# Nanobody variants against Alexandrium catenella Protein C10

The surface covered by the starting nanobody was a largely helical, methionine-rich face of Protein C10 from Alexandrium catenella, interspersed with polar side chains. All structures and binding effects described here were computed, and none was measured.

Target sequence: MAAAAPPQLTKDQAKECLTTAVALFEKAENKQKLSDIVAECNKVEDPMQQQMLKMTKLIPEASSMLGSELEKYGFTKDSLMMGMMQVNMLSMGDDEMQAQCKRVMSFLSGNFDA

Starting binder: QVQLVESGGGLVQAGGSLRLSCTASGRTFSDYNMAWFRQAPGKERDRVSAINADGSFTWYHDSVKGRFTISRDNAKNTVYLQMNSLKPEDTAVYYCAARAFSGGLVEVGDTYWGQGTQVTVSS

Numbering runs sequentially along each chain, without an antibody scheme. Each variant was made from the best design so far, called the reference, and compared with it.

## 1. N33->Q, F57->S, R99->A

In the starting binder, N33 (CDR1) hydrogen-bonded to target N88 and touched M89. F57 (CDR2) covered target M82, M85, Q86 and M89, while R99 (CDR3) hydrogen-bonded to target S91 and lay against M92 and Q98.

These replacements left a weaker predicted binder and were dropped. No reliable binding arrangement emerged, so the loss could not be traced to any one of them.

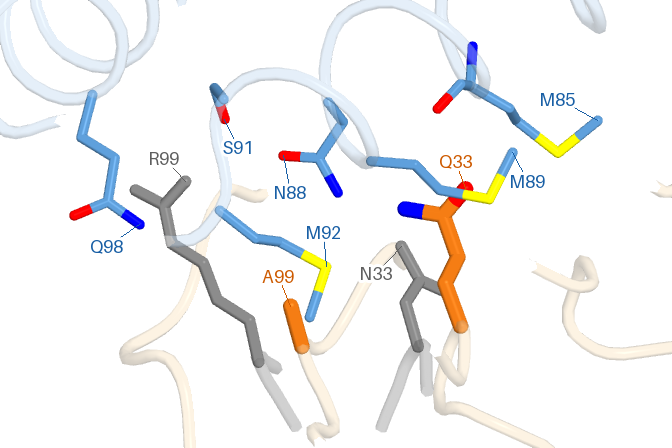
N33->Q and R99->A near target N88, M89, S91 and M92, with old side chains gray, new ones orange and target residues blue. These views use one predicted model apiece and draw its polar contacts as dashes; the text goes by what most predictions agree on, which may be fewer bonds.

## 2. N52->S

Binder N52, in CDR2, rested on target M85.

The replacement seemed to help predicted binding greatly, and this variant became the reference. Serine kept the contact, while binder N33 gained a hydrogen bond to the M85 backbone, D54 reached M85, and framework F37 reached target G93. Links from binder W59 and Y60 to target Q8 and L9 disappeared. The smaller side chain probably let the loops settle closer around M85.

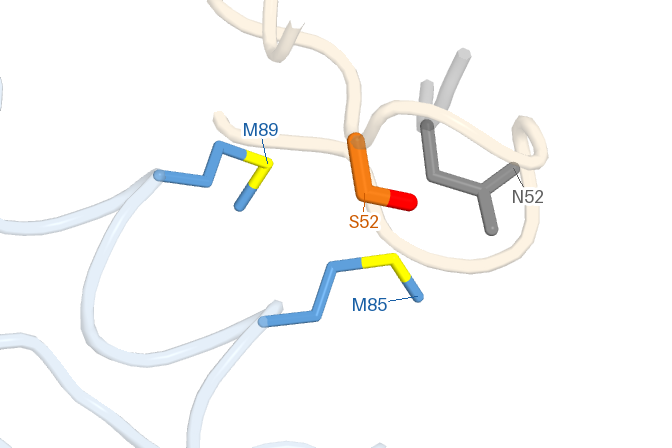
N52->S beside target M85 and M89.

## 3. R99->I

Binder R99 hydrogen-bonded to target S91 and the Q98 backbone and touched M92, but lay near the similarly charged K102.

The computed effect was strongly unfavorable. Isoleucine contacted target N88 and M92, and the contacts gained with S52 vanished. Any relief of charge repulsion was apparently outweighed by lost hydrogen bonds or the poor fit of a branched side chain.

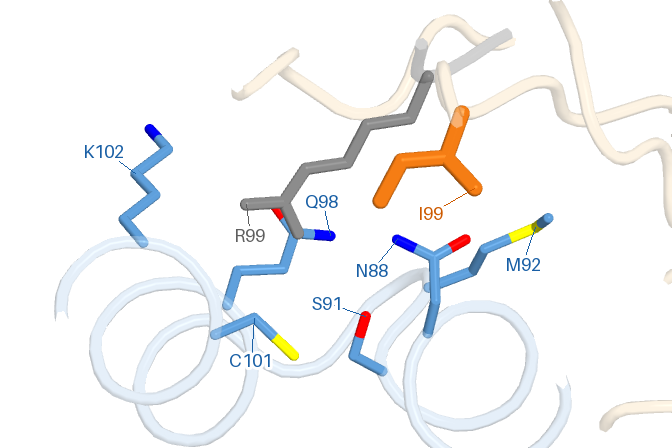
R99->I among target N88, S91, M92, Q98 and K102.

## 4. D54->I

Binder D54, in CDR2, leaned against target M85.

The replacement left a weaker binder in the prediction. Isoleucine touched both target M82 and M85, but binder F101 lost target M105. Extra hydrophobic contact here may have come at the expense of CDR3's fit.

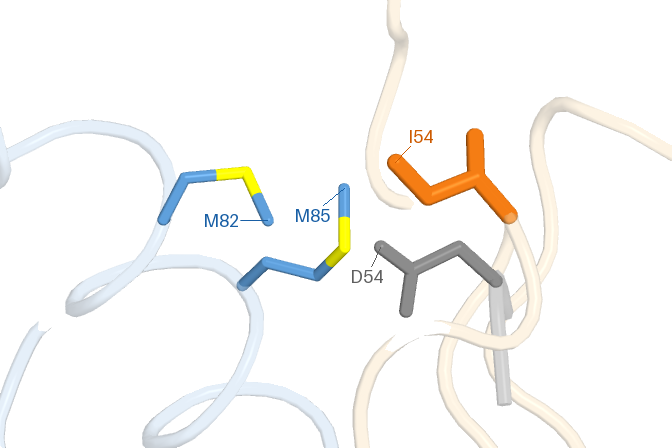
D54->I beside target M82 and M85.

## 5. R99->A, G103->H, G104->R

Binder R99 still sat among target S91, M92, Q98 and K102. Farther along CDR3, G103 grazed target M55 and M81, and G104 grazed Q51.

Together, the replacements seemed to help computed binding, and all were carried into the reference. A99 kept target M92, H103 settled against M81, and R104 only brushed M55. Removing the charge near K102 without a bulky substitute, or covering M81, could have helped, but neither was tested alone.

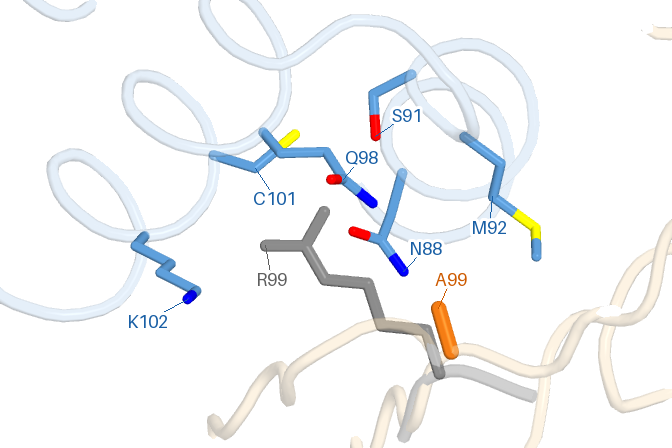
R99->A among target N88, S91, M92, Q98 and K102.

## 6. N33->Y

Binder N33 hydrogen-bonded to the target M85 backbone and touched M89.

The predicted effect was strongly unfavorable, and no dependable placement was found. Tyrosine was probably too large to reproduce the short amide's close approach to the helix.

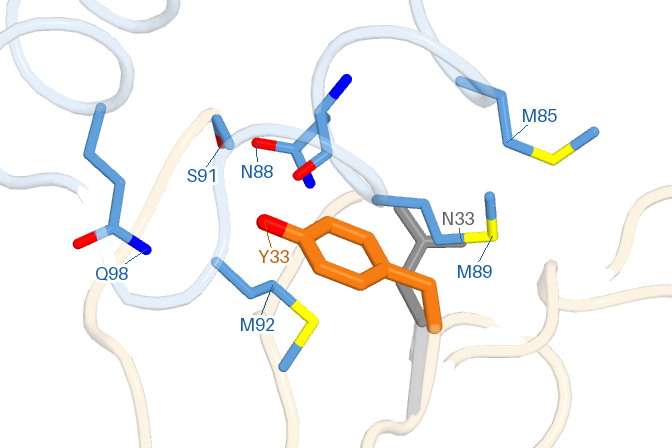
N33->Y near target M85, N88, M89 and M92, with the variant overlaid on the earlier design's pose.

## 7. F57->N, A98->E

Binder F57 spread across target P6, M82, M85, Q86 and M89. A98, at the base of CDR3, scarcely reached target M92.

The pair left a much weaker predicted binder, with no convincing docked arrangement. Losing an aromatic cover for the methionines or placing a charge near M92 could each have been costly.

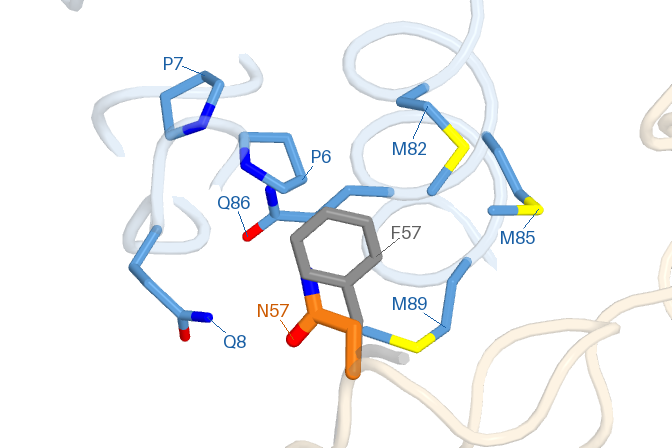
F57->N near target P6, M82, M85, Q86 and M89, with the variant overlaid on the earlier design's pose.

## 8. A99->K, H103->G, R104->D

Binder A99 contacted target M92, H103 contacted M81, and R104 brushed M55.

This combination seemed to hurt predicted binding. K99 touched target N88 and M92 and hydrogen-bonded to Q98, but G103 gave up M81 and D104 made no lasting contact. Binder F101 and V106 lost target M105 and L108, respectively, suggesting that the new polar contact did not repay the lost hydrophobic ones.

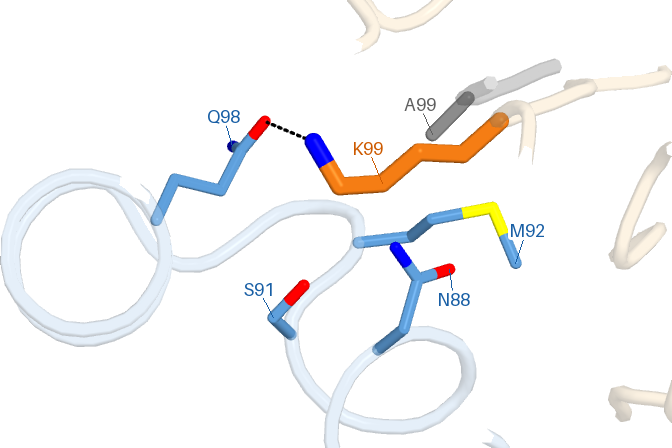
A99->K among target N88, S91, M92 and Q98.

## 9. A99->K, H103->P, E107->V

Binder A99 and H103 lay against target M92 and M81, respectively, while E107 in CDR3 grazed M105.

The modelled effect was unfavorable. K99 again bonded to target Q98, P103 retained M81, and V107 had no persistent partner. Binder F101, V106 and V108 lost target M105, S109 and K102, respectively. CDR3 may have shifted, though the responsible replacement was unclear.

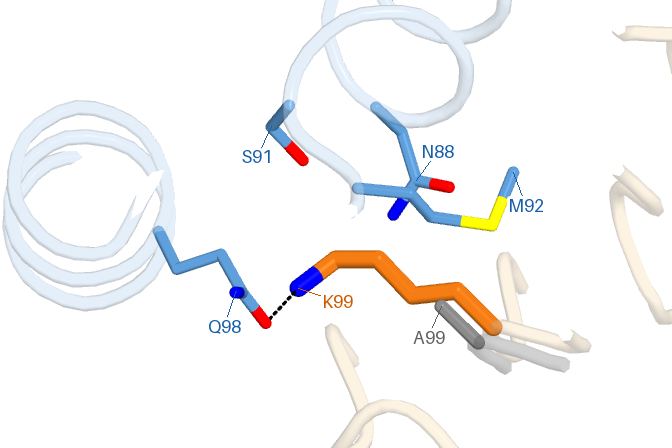
A99->K near target N88, S91, M92 and Q98.

## 10. S52->N, H103->P, V108->G

Binder S52 touched target M85, H103 touched M81, and V108 in CDR3 covered K102 and M105.

These replacements left a far weaker computed binder. P103 moved to target M55, and G108 only skimmed K102. N52 still touched M85, but the contacts that had arrived with serine disappeared. Both the reversion and the missing valine side chain were plausible causes.

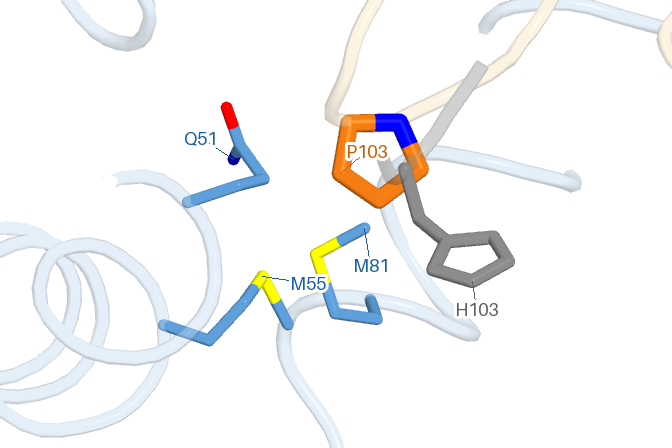
H103->P near target Q51, M55 and M81, with the old binder overlaid on the new pose.

## 11. F101->I, V106->M

In CDR3, binder F101 spanned target M81, M84, M85, N88 and M105, while V106 contacted M55, I59, L108 and S109.

The pair seemed to hurt predicted binding badly. I101 merely brushed target N88, and M106 found no stable contact. Both new side chains were hydrophobic, so shape apparently mattered too, although their separate effects were unresolved.

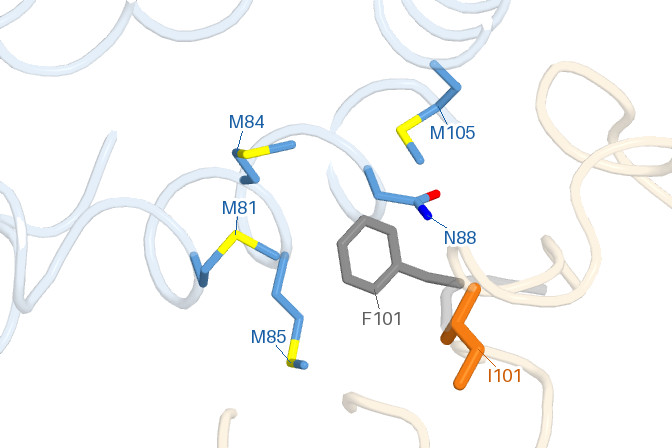
F101->I among target M81, M84, M85, N88 and M105.

## 12. H103->P, E107->L

Binder H103 rested on target M81, and E107 lightly touched M105.

The computed effect was strongly unfavorable. The new residues kept much the same contacts, which explained little. Elsewhere, binder N33 traded its target M85 backbone bond for one to N88, D54 lost M85, and A50 lost M89. Proline might have distorted CDR3, but it was never tested alone.

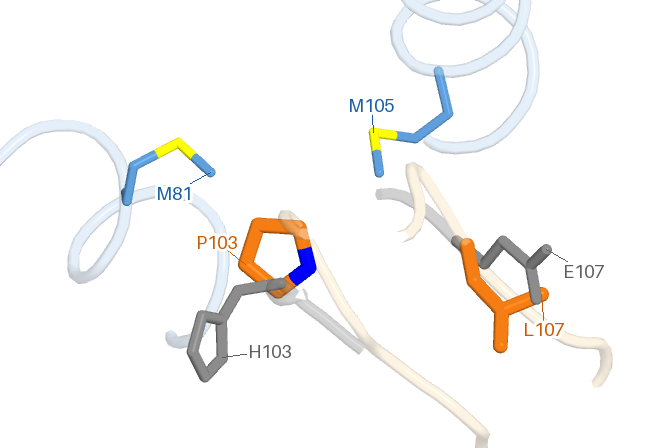
H103->P and E107->L beside target M81 and M105.

## 13. N33->A, T58->M

Binder N33 bonded to the target M85 backbone and touched M89, which T58 in CDR2 only grazed.

The replacements left a much weaker predicted binder. A33 made only glancing contact with target M89 and M92, as did M58 with Q8. Removing the amide's hydrogen bond was a likely contributor.

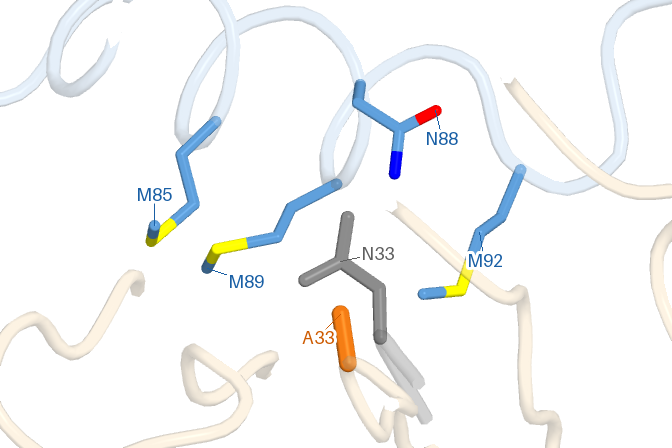
N33->A near target M85, N88, M89 and M92.

## 14. N33->I, A53->Y

Binder N33 held its bond to the target M85 backbone and its contact with M89, while A53 in CDR2 just reached M85.

This pair seemed to hurt modelled binding severely. I33 lay against target M85, N88 and M89, and Y53 against M85, but binder D54 lost M85. The added bulk apparently could not substitute for the hydrogen bond and original fit.

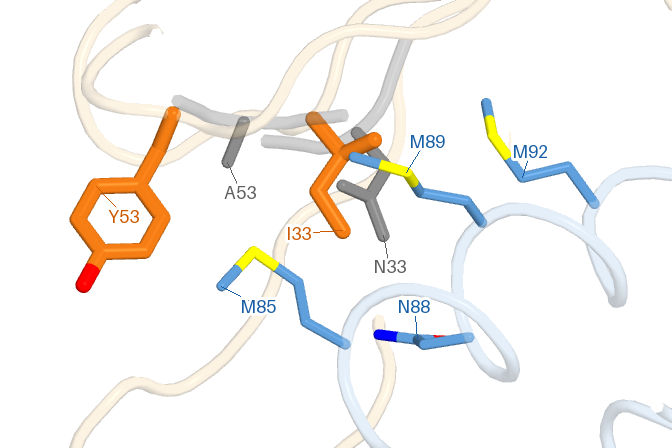
N33->I and A53->Y near target M85, N88, M89 and M92.

## 15. A100->L, L105->R

In CDR3, binder A100 grazed target N88, and L105 had no consistent target contact.

The predicted effect was favorable, and both replacements entered the reference. L100 still only grazed N88 and R105 remained unengaged, so the contacts did not explain the gain.

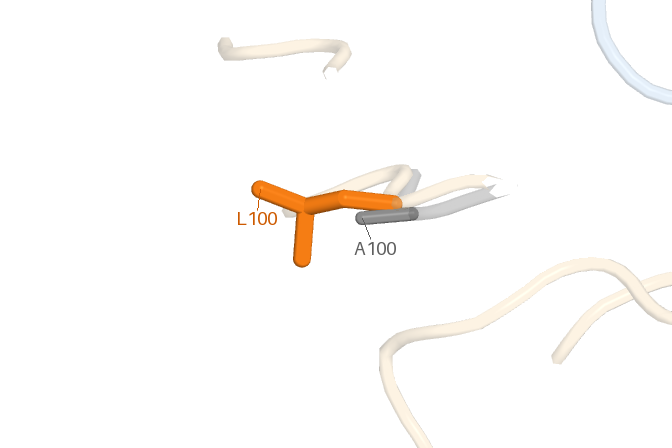
A100->L, with no target residue close enough to be drawn.

## 16. E107->V

Binder E107 lay at the margin of target M105.

The replacement left an about equally good predicted binder and was not kept. Valine made the same faint contact, suggesting that this position needed no charge in this reference.

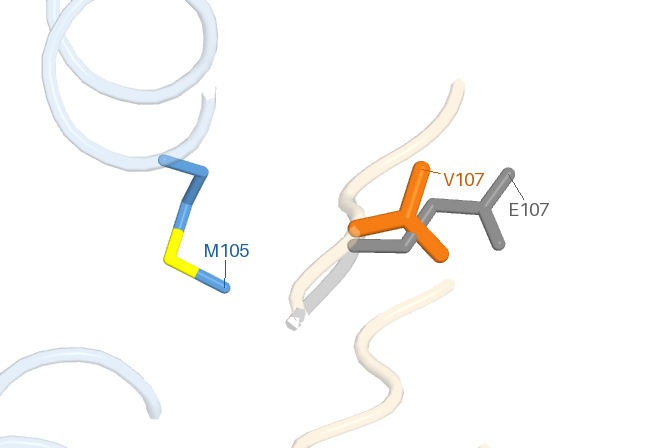
E107->V beside target M105.

## What the target wanted

The best design was variant 15, carrying N52->S, R99->A, A100->L, G103->H, G104->R and L105->R. It was predicted to bind far better than the start, with a confidently modelled interface.

Final binder: QVQLVESGGGLVQAGGSLRLSCTASGRTFSDYNMAWFRQAPGKERDRVSAISADGSFTWYHDSVKGRFTISRDNAKNTVYLQMNSLKPEDTAVYYCAAALFSHRRVEVGDTYWGQGTQVTVSS

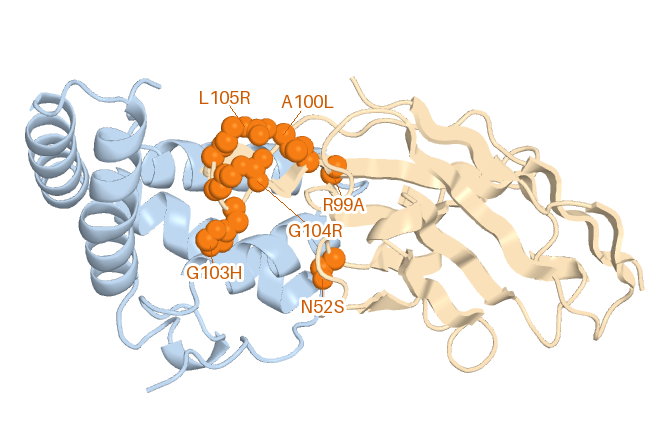
The final complex, with the target pale blue, the binder pale orange and side chains differing from the start shown as orange spheres.

The predictions favored shaped hydrophobic coverage of the methionines: aromatic binder F57 over target M82 and M89, aromatic F101 over M81, M84, M85 and M105, and compact V106 and V108 against L108 and M105, respectively. Support for these came from contacts and combined replacements. Binder A35, F37 and A99 contacted target M92, while H103 covered M81.

Near target M85, the predictions favored a small serine at binder position 52, aspartate over isoleucine at 54, and asparagine at 33 for its backbone hydrogen bond. The final model also had hydrogen bonds from binder R47 to the target L90 and M92 backbone and from T111 to Q98, plus a salt bridge from D110 to K102.

The predictions argued against isoleucine at binder position 99 and against replacing N33. Less directly, they discouraged lysine at 99, proline at 103, and giving up either phenylalanine at 57 and 101. Added hydrophobic bulk that disturbed the fit around target M85 was best avoided.